The target is a ribosomal protein S18 acetylase RimI-like enzyme.

Target sequence: MKIRPYQASDWARICAIHDAARMEELQAAALPHAFLPLQVAAQREGLFDYRVQVAERDGYLAGFVADDGQELAWLYVDPASRRRGVGKALVAAVQTANPGGLSLELLEGNAAALAFYLTCGFVETGIQGGRMPGNESFAVRVHVLHWAGNTC

Starting binder: MKPYGEYINGKRWPEMTKEERREVDRRSAAIANALLEEYPDPDSIEVQLLKRALRLLDEEEAAAQ

The structures and effects described here are computational predictions, and none has been tested by experiment.

## Design 1: S28R

Within the binder, the S28R mutation greatly decreases predicted affinity for the target. S28, on helix 1, lies at the edge of contact with target Q39, V40 and Q43. With arginine there, the binder cannot be placed reliably, perhaps because the long side chain lacks room. The starting binder remains the incumbent, the best design so far and the basis of the next.

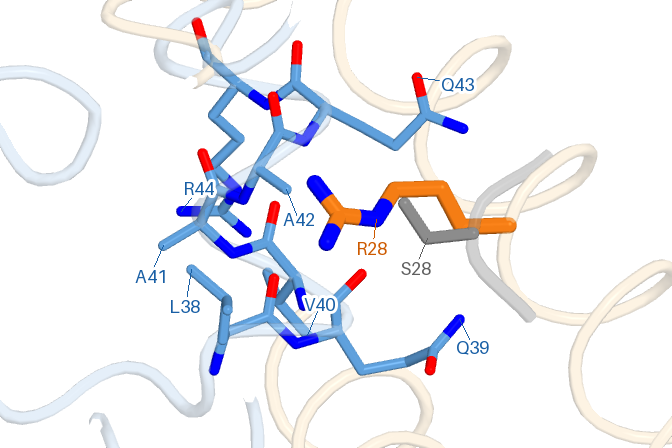
S28R laid onto the earlier pose, with the old side chain gray, the new one orange and target residues, including Q39, V40 and Q43, blue. Each close-up shows one of several predicted models, with close polar atoms joined by dashes; the description keeps to bonds found in a majority of the models.

## Design 2: L49K and R52V

L49K and R52V together render the binder less potent in predicted binding. On helix 2, L49 rests against target C15, A16 and D19; lysine keeps A16 and forms a salt bridge with D19, but gives up C15. Valine loses the contact R52 makes with target F35. Either loss of packing could outweigh the new charge pair, and neither mutation is kept.

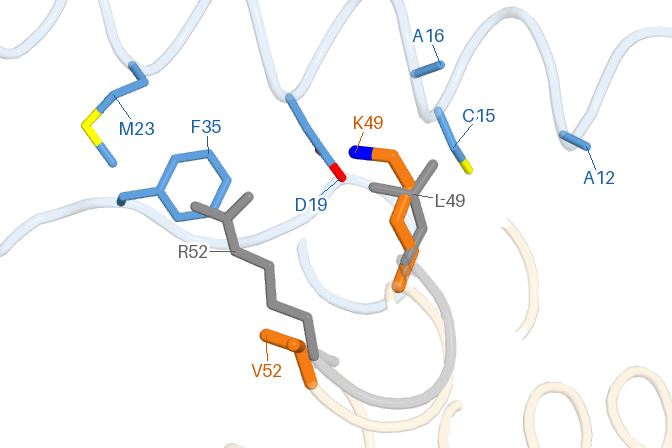
L49K and R52V beside target C15, A16, D19 and F35.

## Design 3: W13Y

W13Y yields a binder expected to grip the target less firmly than the incumbent. W13, in a binder loop, lies against target R44 and G134 and hydrogen-bonds to E136. The tyrosine variant has no dependable binding geometry, suggesting that a phenol cannot reproduce the indole's combination of broad surface and well-placed donor.

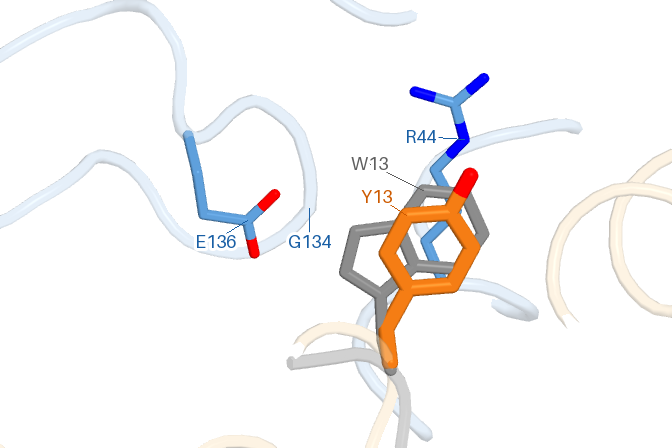
W13Y with target R44, G134 and E136.

## Design 4: I31N

The I31N mutation increases the binder's predicted affinity. Isoleucine on helix 1 only grazes target Q39 and Q43, whereas asparagine hydrogen-bonds to Q39. An amide plausibly suits these polar neighbours better than a hydrocarbon does. This design becomes the incumbent.

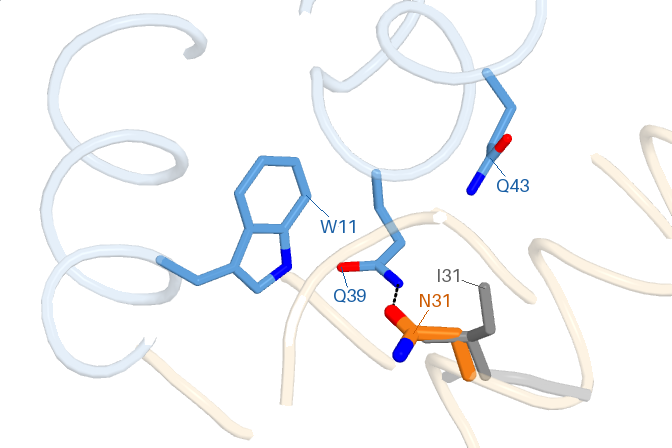
I31N near target W11, Q39 and Q43.

## Design 5: L56F

L56F leaves the binder about as potent in modelled binding. L56, on helix 2, contacts target L36, and the larger ring also reaches P37 and V40. Meanwhile binder N31 loses its hydrogen bond to target Q39, which may offset the added packing. The incumbent stands.

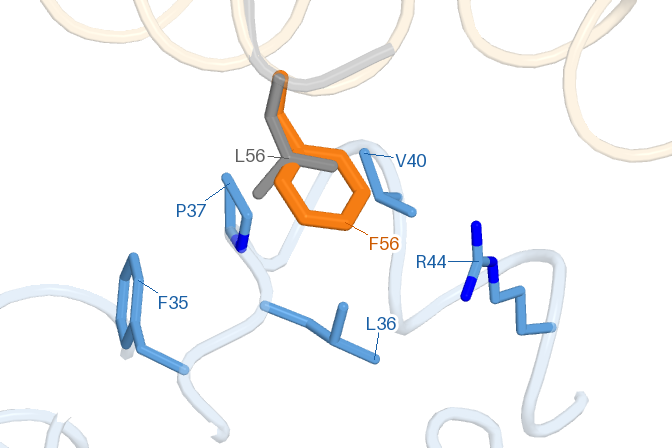
L56F beside target L36, P37 and V40.

## Design 6: Y7G and S28G

Y7G with S28G yields a binder predicted to hold the target far less firmly. Binder Y7 only brushes target D49, and S28 is similarly loose against target Q39, V40 and Q43, yet the double mutant finds no convincing placement. Glycine could loosen the loop or destabilize helix 1, but the two effects cannot be separated.

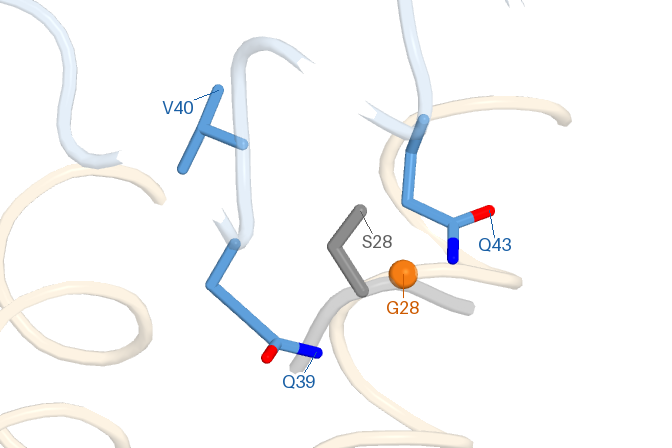
S28G with target Q39, V40 and Q43.

## Design 7: S28T

Within the binder, S28T increases computed affinity. Threonine settles against target Q39 and V40, which serine scarcely reaches. The binder shifts, and its N31 loses the hydrogen bond to target Q39. An added methyl group seems to fill a space too small for arginine. S28T joins I31N in the incumbent.

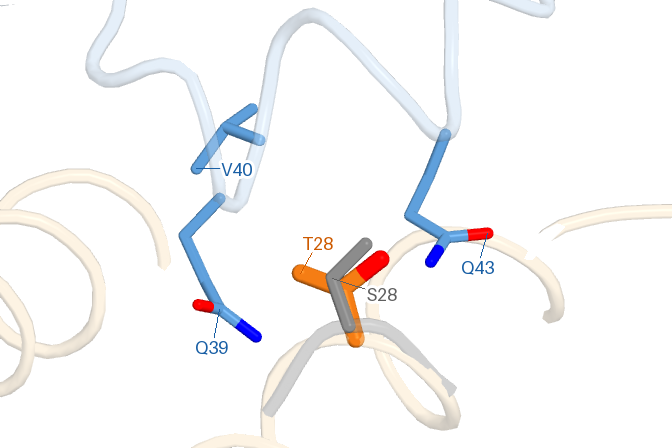
S28T beside target Q39, V40 and Q43.

## Design 8: K18P and R52M

K18P and R52M make the binder neither clearly more nor less potent in predicted binding. Position 18 has no lasting target contact with either side chain. Methionine preserves the packing of R52 against target F35 and P37, hinting that length matters more than charge here, while binder L56 loses touch with target V40. Neither mutation is carried forward.

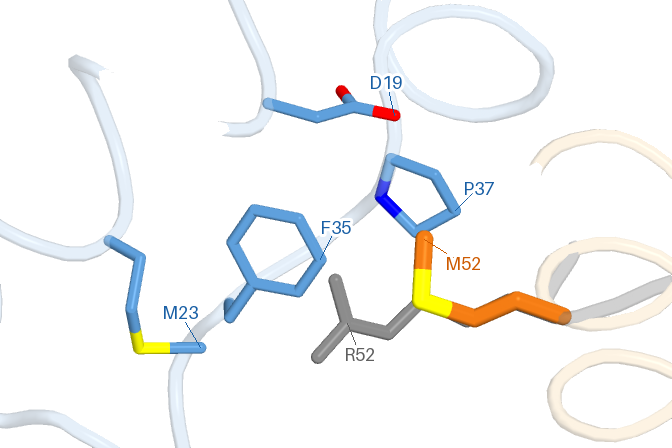
R52M near target D19, F35 and P37.

## Design 9: A53I

A53I gives a binder whose predicted grip is far weaker than the incumbent's. A53, on helix 2, sits directly against target P37 and Q39. With isoleucine, no trustworthy complex emerges, probably because a branched side chain cannot fit where a methyl group already meets the target.

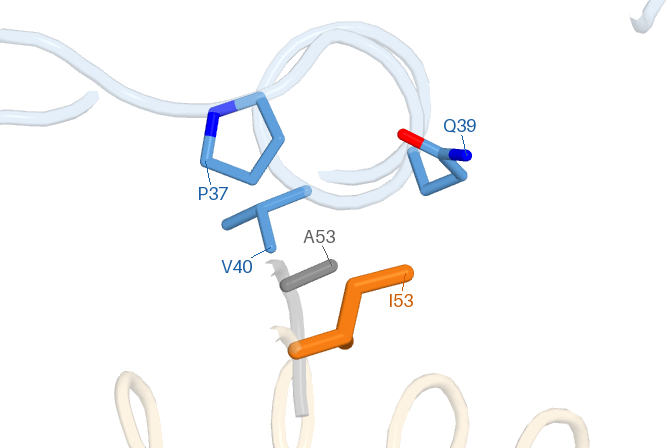
A53I with target P37, Q39 and V40.

## Design 10: Y4W

The Y4W mutation does not appreciably alter predicted affinity. Tyrosine and tryptophan at this binder loop position both lean on target F48, so the larger ring apparently adds little. Tyrosine stays.

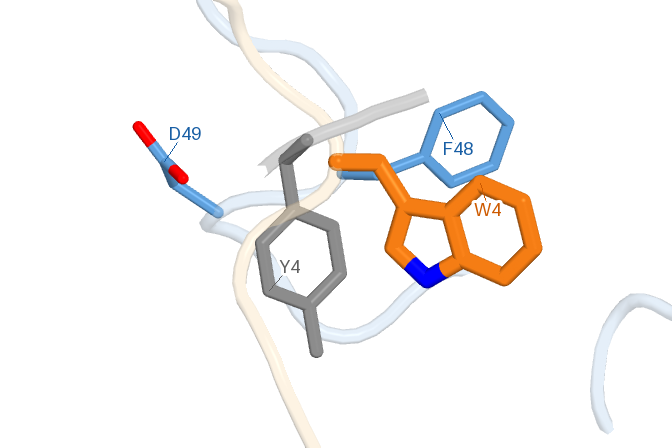
Y4W beside target F48 and D49.

## Design 11: P3S and E60L

P3S and E60L render the binder much less potent in modelled binding. Unlike proline, S3 engages the target, hydrogen-bonding to Y50 and E71. Leucine forfeits the salt bridge from E60 to target R44 and only skims L36 and R44. As the binder shifts, its M1 meets target W74, its E6 gains a backbone hydrogen bond to target D49, and its L56 trades target V40 for P37. The lost salt bridge may outweigh these gains, though this pair alone cannot show that.

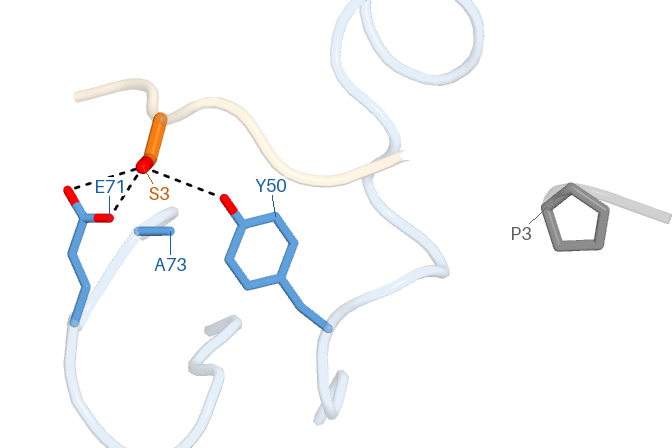
P3S near target Y50, E71 and A73, with the old binder laid onto the new pose.

## Design 12: D25Q

D25Q yields a binder expected to grip far less firmly than the incumbent. D25, on helix 1, forms a salt bridge with target R44. Glutamine is longer and neutral, and leaves the binding arrangement uncertain, which suggests that polarity alone cannot replace this carboxylate.

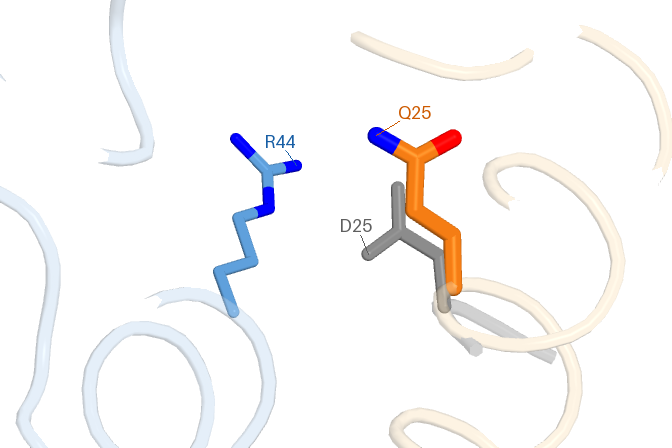
D25Q laid onto the earlier pose, beside target R44.

## Design 13: R21S

The R21S mutation sharply decreases predicted affinity. Binder R21 pairs with target E136 in the starting complex but is only marginally in contact in the incumbent. The serine variant cannot be positioned with confidence. Lost electrostatic attraction may contribute, though so faint a contact does not explain so large a drop.

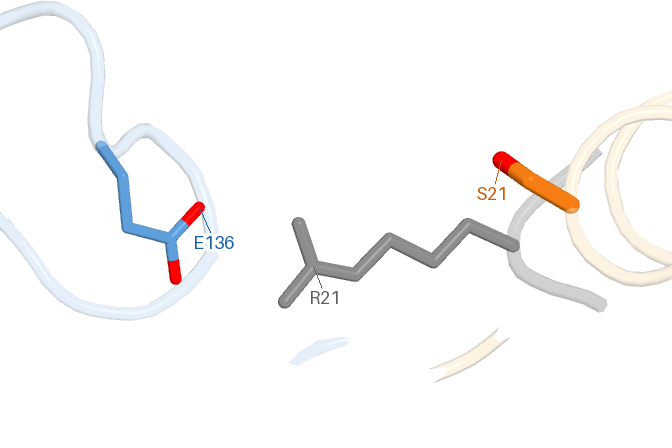
R21S laid onto the earlier pose, beside target E136.

## Design 14: E60L

E60L alone renders the binder far less potent in predicted binding. The salt bridge to target R44 again dwindles to a glancing contact, and binder L56 parts from target V40. The mutation is thus damaging without P3S, consistent with R44 favoring an acidic partner on each binder helix.

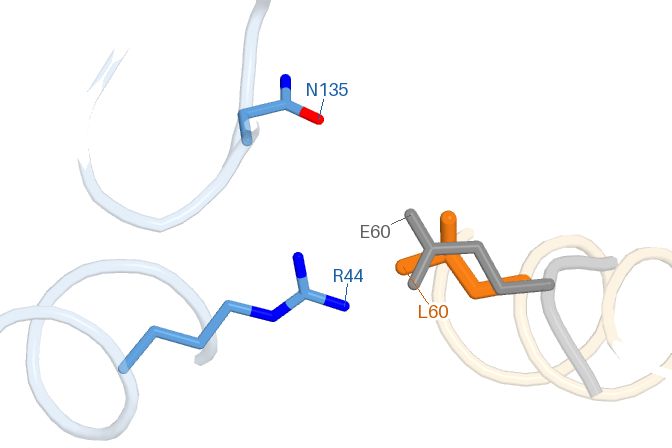
E60L near target R44 and N135.

## Design 15: L49F

L49F produces a binder computed to hold the target much less firmly. Phenylalanine meets target C15, A16 and D19 just as leucine does, but neighbouring binder L50 loses its contact with target Q39. The ring may prop helix 2 away from the surface. Together with the lysine variant, this suggests a site fitted to leucine's shape.

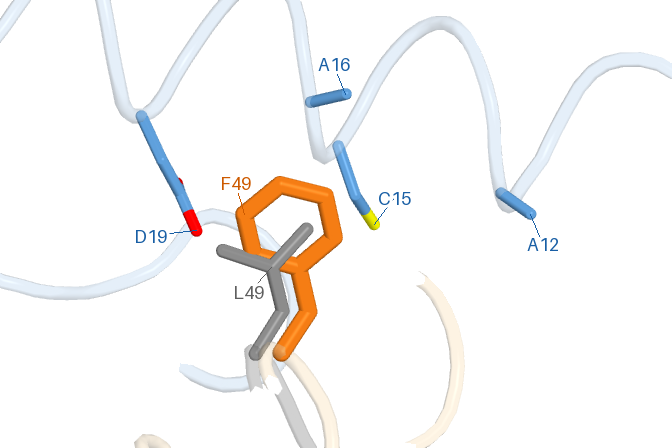
L49F with target C15, A16 and D19.

## Design 16: L57I

Within the binder, L57I greatly lowers modelled affinity. Both isomers contact target V40, and binder G5 even gains a backbone hydrogen bond to target Q43, so the contacts do not account for the result. Branching nearer the backbone may suit helix 2 poorly.

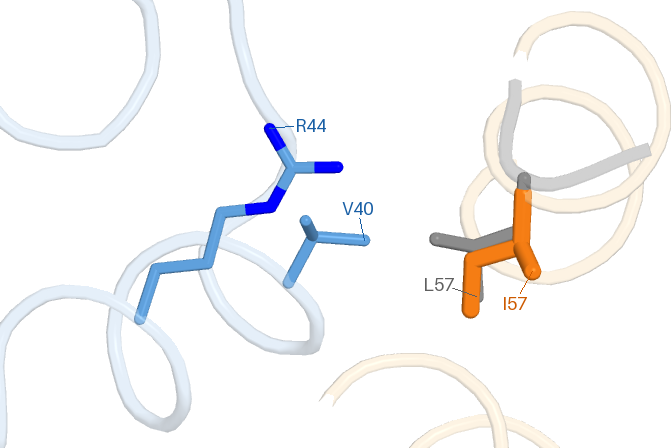
L57I beside target V40 and R44.

## Design 17: L35F

L35F makes the binder much less potent in computed binding. L35, on helix 1, hardly reaches target W11 and Q39. Phenylalanine lies against target W11 and A12, but the binder adopts a different pose. Accommodating the ring may compromise the wider fit.

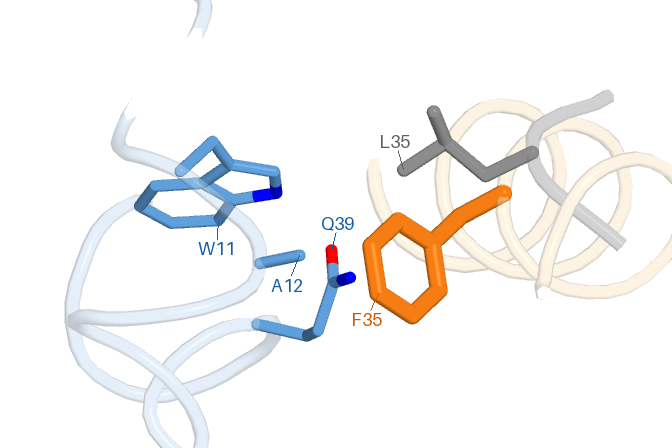
L35F near target W11, A12 and Q39.

## Design 18: L35E and L56F

L35E with L56F yields a binder predicted to grip more firmly than the incumbent. E35 replaces a marginal contact with a hydrogen bond to target W11, whose indole NH is a natural partner for a carboxylate. F56 adds target P37 to the L36 and V40 that leucine covers. The binder shifts, and its R52 leaves target F35. The earlier neutral result for L56F hints that L35E matters, but the background has changed, so neither earns sole credit. Both enter the incumbent.

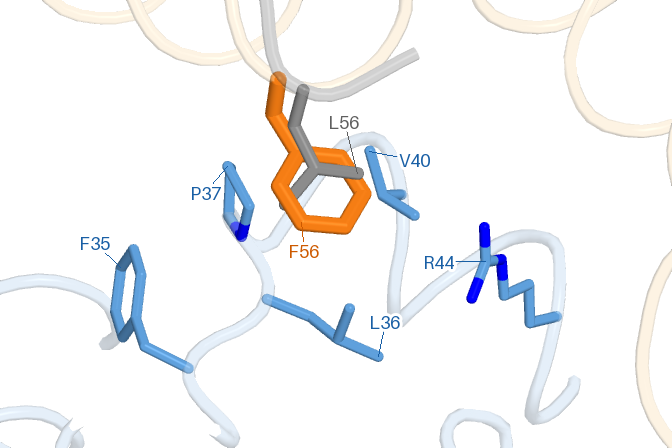
L56F with target F35, L36, P37 and V40.

## Design 19: W13R

The W13R mutation strongly decreases predicted affinity. Arginine retains the packing against target R44 and G134 and forms a salt bridge with E136 in place of the hydrogen bond, but it brings a positive charge close to R44. Elsewhere, binder T28, L49 and R52 lose contact with target Q39, D19 and P37, respectively. Repulsion probably contributes, although the loss with neutral tyrosine suggests that the indole itself matters. Tryptophan stays.

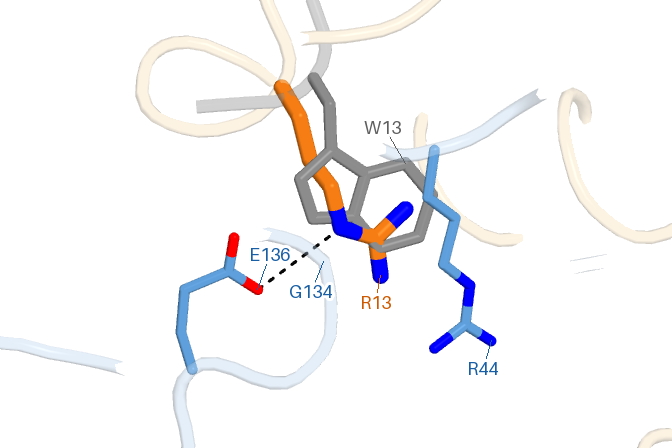
W13R beside target R44, G134 and E136.

## What the predictions favor

The best binder is design 18, which carries S28T, I31N, L35E and L56F and is predicted to bind far better than the start, with a confidently modelled interface.

Final binder: MKPYGEYINGKRWPEMTKEERREVDRRTAANANAELEEYPDPDSIEVQLLKRALRFLDEEEAAAQ

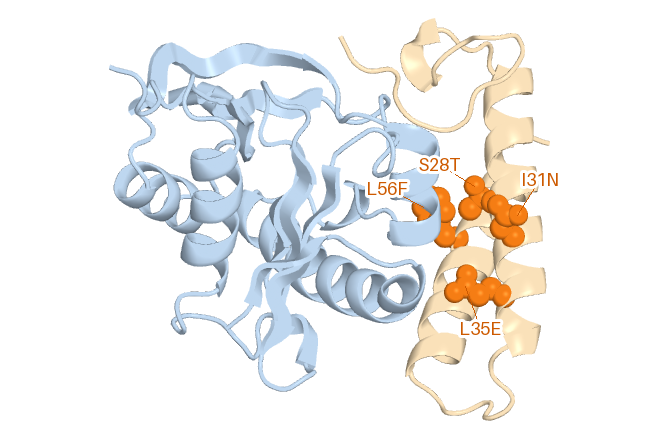
The whole final complex, with the target pale blue, the binder pale orange and side chains that differ from the start as orange spheres.

Around target R44, the predictions favor acidic side chains at binder positions 25 and 60 and tryptophan at 13. That tryptophan also hydrogen-bonds to target E136, which pairs with binder R21.

Along the target stretch from L36 to Q43, they favor closely sized packing from the binder: valine at 24, threonine at 28, alanine at 53, leucine at 57, and phenylalanine or leucine at 56. Target C15, A16 and D19 are best served by binder L49, while binder R52 pairs with target D19 and rests on P37. Near target W11 and Q39, polar binder residues appear suitable, namely glutamate at 35 and asparagine at 31, although the latter's hydrogen bond does not persist in the final complex.

The predictions disfavor removing the binder's charges at 21, 25 or 60, replacing its W13 with tyrosine or arginine, adding substantial bulk at 28, 35, 49 or 53, moving the branch point at 57, and placing glycine at both 7 and 28.